# Designing a nanobody against a Spirosoma transcription-repair coupling factor

Target, transcription-repair coupling factor from Spirosoma (possibly a single domain): MFVHTVFFWLRHPESQDDHQALRAGLEGLKSITDITTAYVGTPAETRRPVIDHSYDFALTLVFADKAAHDAYQVHPGHLAFVDKCSHLWERVQIYDAVS

Starting nanobody, numbered sequentially: QVQLQESGGGTVQPGGSLKLSCSAAPERGVEIAAMGWFRQAPGQEREFVAGILWDTGSTYYADSVKGRFTISRDNAMNAVYLQMNSVKAEDTAVYYCAALVYITTADRPLIYLYWGQGTQVTVSS

Predicted structure:
């Protein structure tokens, strides 16, 4: 398993339109066939000192292997998502894990 | 934060061949993750043609060009190429180079897609 986890910080976190636009873009990624499992989320209502709740969206994508992840990275759906949505974020943090 | 320069466009007869080139000049702290080609015909939306992942060379093609077009890269020159073979009238379009990049010079890393200015390909019968 290859797990690709991405956290997004919006340039304008108070903008409802930007929030809705990024959500729509992230939900659109779920249709990409290389992805085994996909989750789109926002920070949970948890407040322990070790919890970072400063991001606006979390994306979790599970792939069968690194090859499936690599195919996703160049997939037209992913490139279209970046094209449509990259103006919305000011920060992106990625964590890739294998199991 | 990356400049893209396309070249190689022009007029070609149906069944002919043409090779497009795109060089990238990333600024400091900008790393290329992938490059690709899109095209836009008059009155049409811009459509994906081909993409290549920068570190592995993994490729992906639109169904309409599979078997006819080949994308390749030169990591040392920061360049991507599109070899167009067996061209058809429907391949007539402005071809745009695109680069997916990571920007790492700030405290806040970013992902962004940059576009070239486009190069015209005309398939005339």
């Amino acid at each position: 398993m290859f797990v690709h986890t991405v956290f997004f910080w919006l340039r304008h976190p108070e903008s409802q339109d930007d929030h809705q636009a990024l959500r729509a873009g992230l939900e659109g990624l779920k249709s990409i066939t290389d992805i085994t499992t996909a989750y789109v989320g926002t920070p949970a209502e948890t407040r322990r000192p070790v919890i970072d709740h400063s991001y606006d969206f979390a994306l979790t994508l599970v792939f069968a292997d690194k090859a499936a992840h690599d195919a996703y990275q160049v997939h037209p759906g992913h490139l279209a998502f970046v094209d449509k949505c990259s103006h919305l974020w000011e920060r992106v943090q990625i964590y890739d894990a294998v199991s | 934060q990356v400049q893209l320069q396309e070249s190689g466009g022009g007029t070609v007869q149906p069944g002919g061949s043409l090779k497009l080139s795109c060089s990238a000049a990333p600024e400091r702290g900008v790393e290329i993750a992938a490059m690709g080609w899109f095209r836009q015909a008059p009155g049409q939306e811009r459509e994906f043609v081909a993409g290549i992942l920068w570190d592995t060379g993994s490729t992906y093609y639109a169904d309409s060009v599979k078997g006819r077009f080949t994308i390749s890269r030169d990591n040392a020159m920061n360049a991507v190429y599109l070899q167009m073979n067996s061209v058809k009238a429907e391949d007539t379009a402005v071809y745009y180079c695109a680069a997916l990049v990571y920007i790492t010079t700030a405290d806040r890393p970013l992902i962004y897609l940059y576009w070239g200015q486009g190069t015209q390909v005309t398939v005339s019968s």

All structures and binding effects described here came from computation rather than measurement.

## The CDR2 and CDR3 contacts

Trial 1, the nanobody replacements I52->L/Y60->I/R108->N/Y112->T, left predicted affinity about unchanged. I60 lost the tyrosine's contact with target P76, and N108 gave up a salt bridge to target E90. A new hydrogen bond from T112 to target S86 may have compensated.

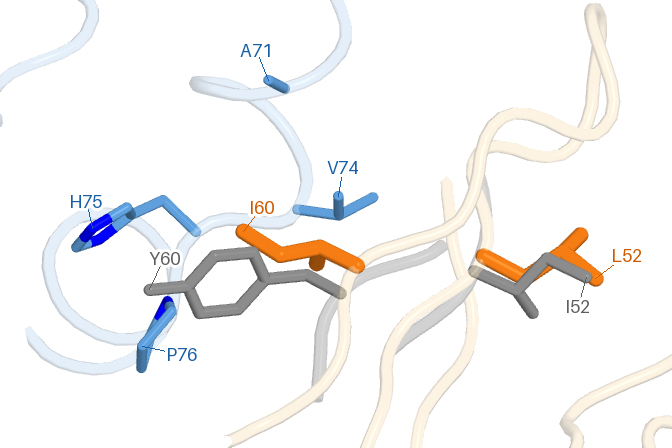
Y60->I and I52->L near target V74, H75 and P76, with old side chains gray, new ones orange and target residues blue. In every panel, a dashed line is a polar contact in that particular model; the text counts only contacts that most of the models share.

In trial 2, P109->V/I111->W was predicted to weaken binding. Position 109 lost its backbone hydrogen bond to target V92, a strand residue. Bulky W111 contacted target S86 and I94 instead of V82, W89 and V92, suggesting a poorer fit for CDR3.

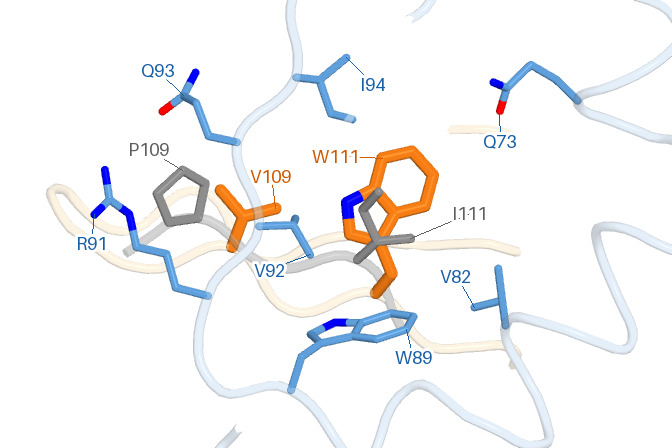
I111->W and P109->V near target V82, W89, V92 and I94.

## The target's helical surface

Trial 3, A34->G/I52->S/L100->A/Y112->R, was much less likely to bind, by the model. No reliable pose emerged. Three side chains shrank, including L100, which had rested on target L79 and V82, so lost hydrophobic packing was a plausible cause.

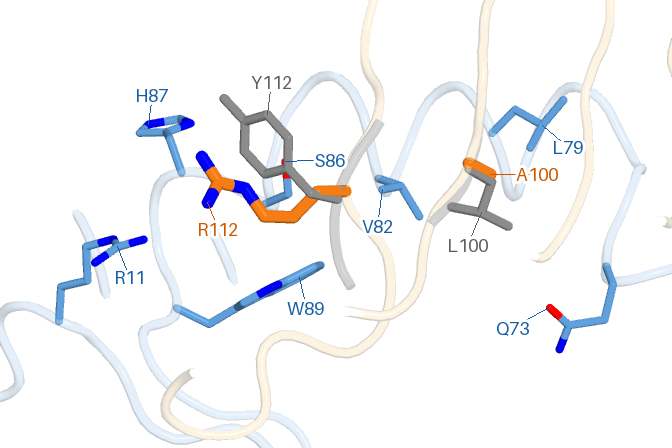
L100->A and Y112->R, overlaid on the earlier pose, near target L79, V82 and S86.

I52->L/L100->F, in trial 4, was expected to reduce affinity sharply. Again the model could not place the nanobody with confidence. Since L52 had appeared in trial 1 without a net penalty, suspicion fell on F100, whose rigid ring may not fit where leucine did.

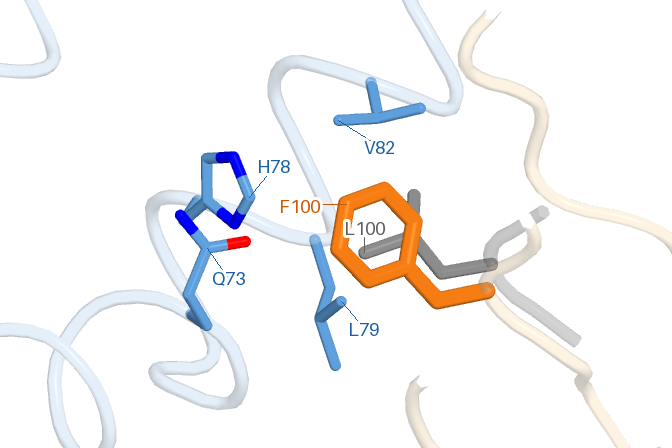
L100->F near target H78, L79 and V82.

Predicted affinity was much higher with A34->V/R108->K in trial 5. In CDR1, alanine had only grazed target V74, whereas valine packed against both V74 and L79, plausibly filling a hydrophobic gap. K108 kept the salt bridge to target E90, and binder Y60 gained a hydrogen bond to target H75. This became the best design so far.

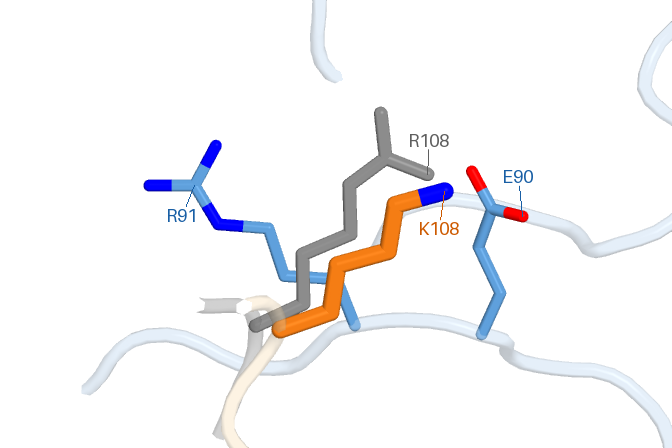
R108->K beside target E90 and R91.

Trial 6, V34->H/L110->N, was predicted to be very harmful. H34 hydrogen-bonded to the backbone of target Q73 but left L79. N110 bonded to target W89 and E90, while binder I111 lost its hold on target V82 and W89. The new polar contacts apparently could not repay the lost packing.

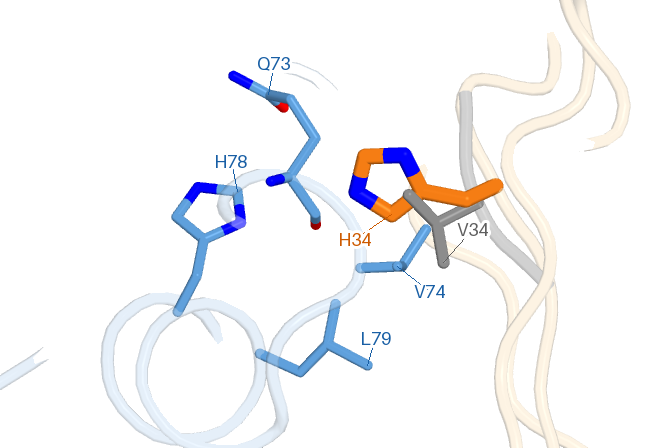
V34->H near target Q73, V74 and L79.

With T56->Y/L100->Q, trial 7 was less likely to bind, by the model. Y56 in CDR2 reached target K66, and Q100 added a hydrogen bond to target H78 while still touching L79 and V82. The contacts did not explain the loss, though burying a polar amide may have been costly.

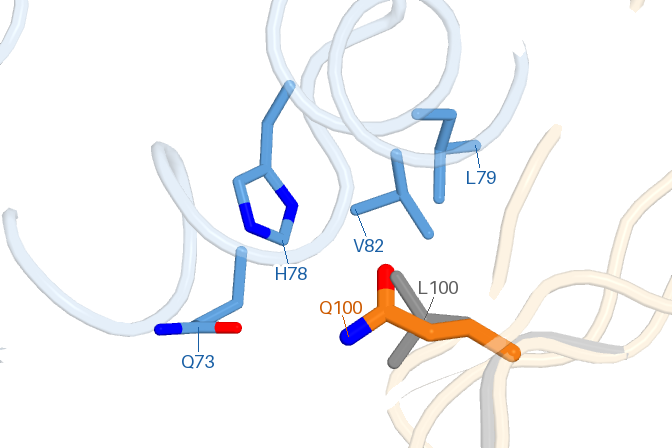
L100->Q near target H78, L79 and V82.

In trial 8, T56->S/Y60->T was expected to reduce affinity. Position 56 hardly touched the target either way. Y60 had covered target V74, H75 and P76, while the shorter threonine reached only V74, making this the likelier source of the loss.

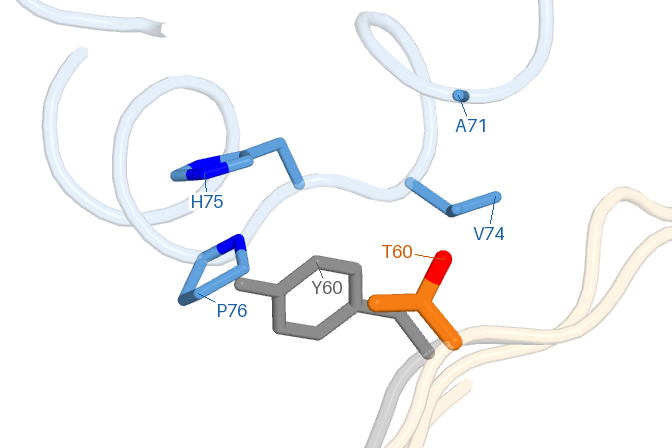
Y60->T near target V74, H75 and P76.

## Charged residues at the rim

Trial 9, A106->S/K108->R, was predicted to be harmless. Position 106 made no lasting contact, and arginine formed the same salt bridge to target E90 as lysine. Either positive residue seemed to serve, which pointed to V34 as the main contributor in trial 5.

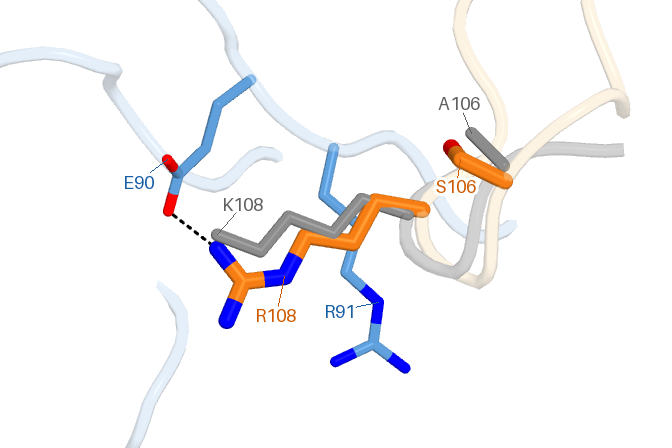
K108->R and A106->S, with target E90 and R91.

Predicted affinity was far lower for L53->E/Y102->K in trial 10. L53 had packed on target D70, and glutamate put a negative charge beside that aspartate, probably causing repulsion. K102 lost the tyrosine's faint contacts, and binder V34 and I111 slipped off target L79 and V92, respectively.

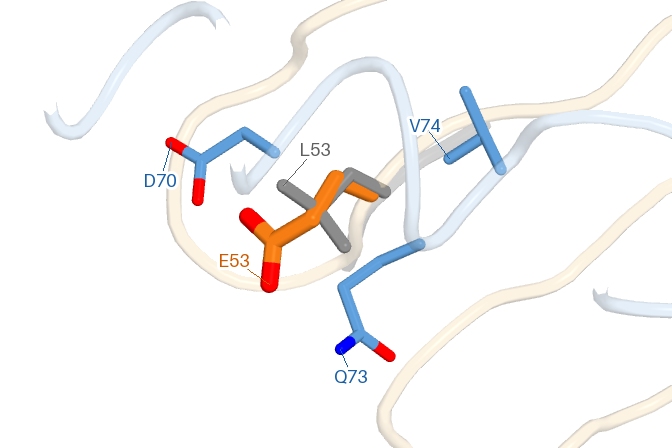
L53->E near target D70 and V74.

Trial 11, T56->H/S58->F/T59->Y/L110->M, made little difference to predicted affinity. H56 hydrogen-bonded to target K66 and D70, F58 packed on target D70, A71 and V74, and M110 lay against target E90 as leucine had. Binder Y60 lost its hydrogen bond, and the larger CDR2 footprint brought no net gain.

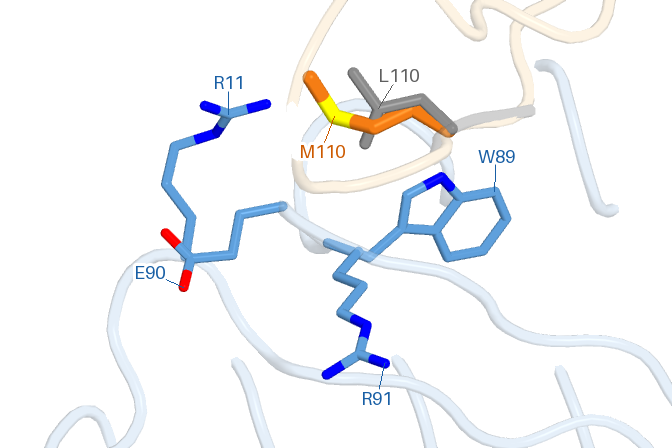
L110->M near target W89, E90 and R91.

V34->D/Y60->R/Y102->N/I111->P, in trial 12, was predicted to weaken binding greatly. The new aspartate put a charge against target V74 and lost L79. Proline, which lacks a backbone NH, dropped I111's hydrogen bond to target W89, and binder K108 lost its salt bridge. R60 formed one with the target's own D34, apparently too little to compensate.

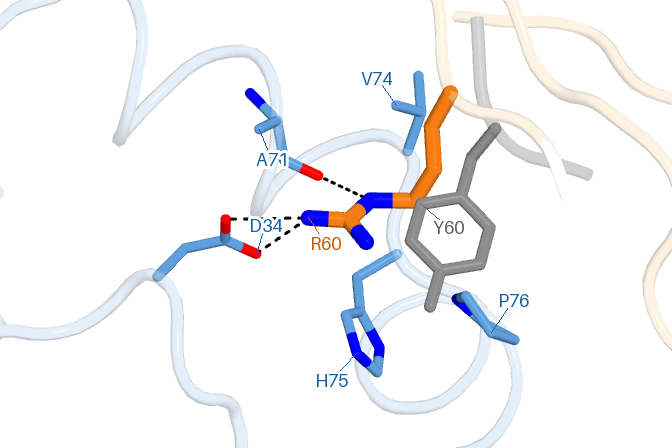
Y60->R with target D34, A71, V74 and H75.

In trial 13, V34->Y/L110->R was expected to reduce affinity severely. Y34 still touched target V74 and L79, but R110 brought positive charge close to target R11. Binder I111 again lost target V82 and W89. Either repulsion or crowding by the tyrosine could have been responsible.

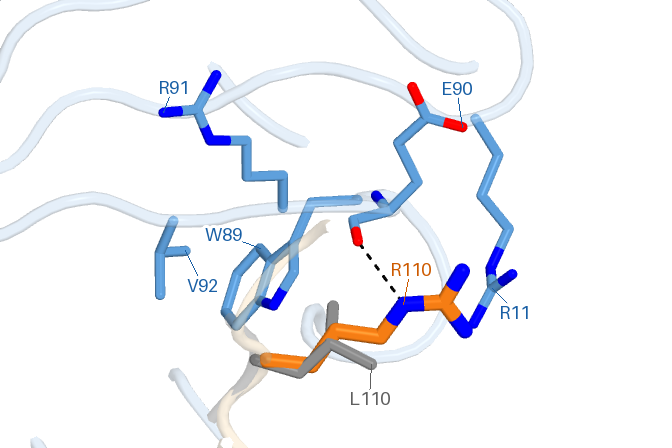
L110->R near target R11, W89 and E90.

## The strand edge and the patch around target V74

Trial 14, A33->V/P109->F, was expected to enhance affinity. V33 in CDR1 just brushed target Q73, and F109 retained the backbone hydrogen bond to target V92. These small contact changes did not account for the gain, but the pair was carried forward in the best design so far.

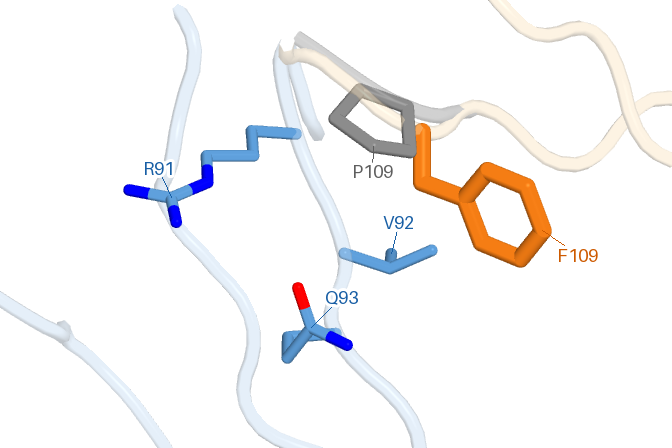
P109->F beside target R91, V92 and Q93.

V34->A/F109->H made trial 15 far less likely to bind, by the model. H109 preserved the backbone bond to target V92, while A34 lost target L79 and scarcely reached V74. This supported the importance of valine, although an effect of histidine could not be excluded.

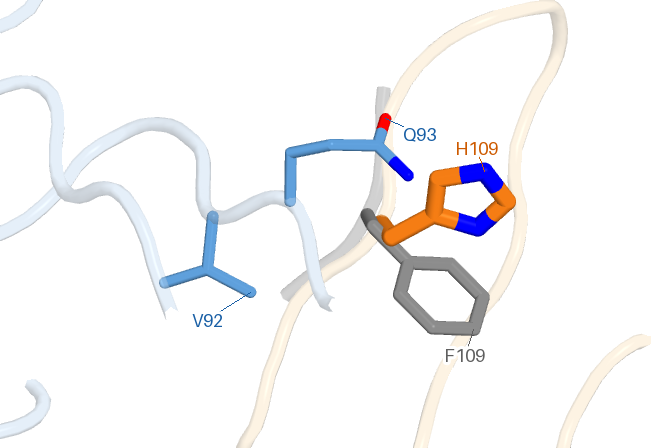
F109->H beside target V92 and Q93.

Predicted affinity held roughly steady with I52->M/Y60->H in trial 16. M52, like isoleucine, only skimmed target V74. H60 lost the contacts with target H75 but still spanned V74 and P76, so a smaller ring seemed adequate.

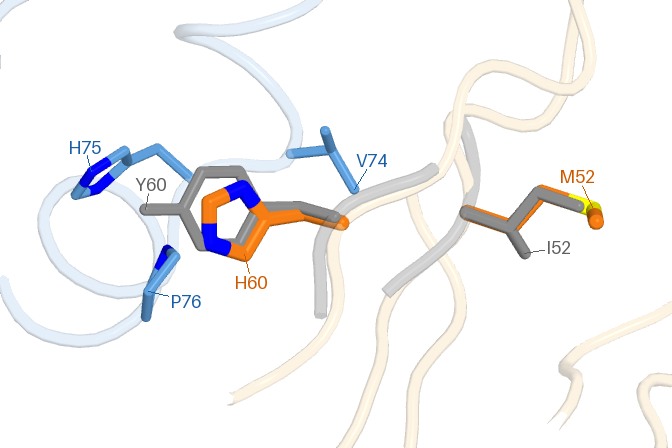
Y60->H and I52->M near target V74, H75 and P76.

Trial 17, V34->I/Y60->V, was predicted to be strongly harmful. I34 kept target V74 and L79 and added Q73, while V60 touched target A71 and V74 but lost H75 and P76. The short residue at 60 echoed trial 8, though isoleucine may also have crowded position 34.

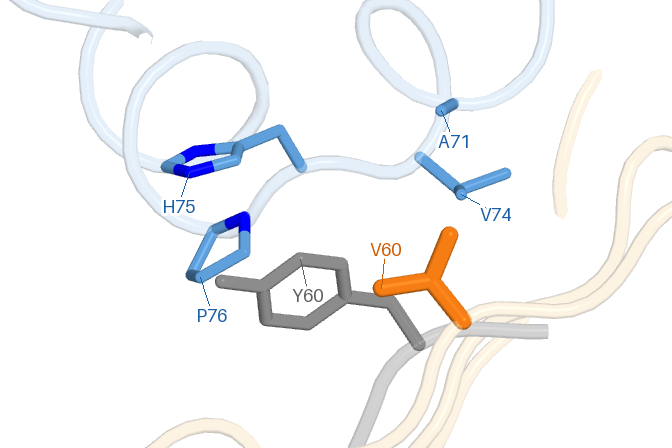
Y60->V near target A71, V74, H75 and P76.

In trial 18, S58->K/T59->G/Y102->D/Y112->K was predicted to strengthen binding, and all four replacements were kept. K58, G59 and D102 made no stable target contacts, and K112 gave up the tyrosine's hydrogen bond to target R11. Binder L53, Y60 and L113 gained packing on target V74, A71 and L79, respectively, but other contacts were lost, including V34 with target L79. The cause of the gain remained unclear.

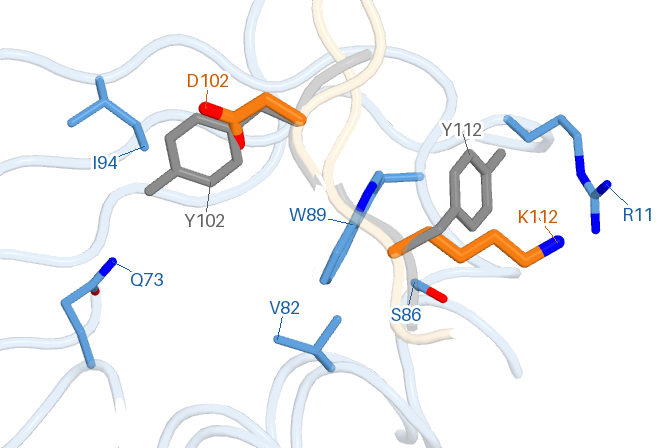
Y112->K and Y102->D near target R11, S86 and I94.

## What the target wants from a binder

The best design overall combined the replacements of trials 5, 14 and 18. It had a confidently modelled interface and much higher predicted affinity than the start.

Final nanobody: QVQLQESGGGTVQPGGSLKLSCSAAPERGVEIVVMGWFRQAPGQEREFVAGILWDTGKGYYADSVKGRFTISRDNAMNAVYLQMNSVKAEDTAVYYCAALVDITTADKFLIKLYWGQGTQVTVSS

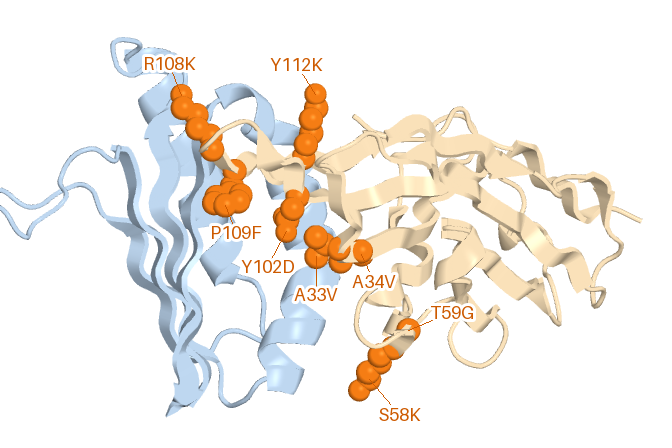
The final complex, with the target pale blue, the binder pale orange and side chains that differ from the start as orange spheres.

The predictions favored well-fitted hydrophobic side chains over the target's helical V74, L79 and V82, notably the binder's V34, L53 and L100. Every variant that replaced V34 or L100 fared worse, although each carried other changes too. At binder position 60, tyrosine or histidine served, and isoleucine was tolerated in one combination. Framework residues F38, F48 and W115, together with CDR3's L113, covered target P76, L79 and D83 and were never varied.

Along the target's strand, the predictions favored lysine or arginine at binder position 108 facing E90, a backbone hydrogen bond from F109 to V92, leucine or methionine at 110, and I111 against V82 and V92.

They disfavored variants with negative charge beside target D70, arginine at binder position 110 near target R11, short threonine or valine at 60, or tryptophan or proline at 111. Extra hydrogen bonds did not by themselves raise predicted affinity, and they did not make up for disturbed hydrophobic packing.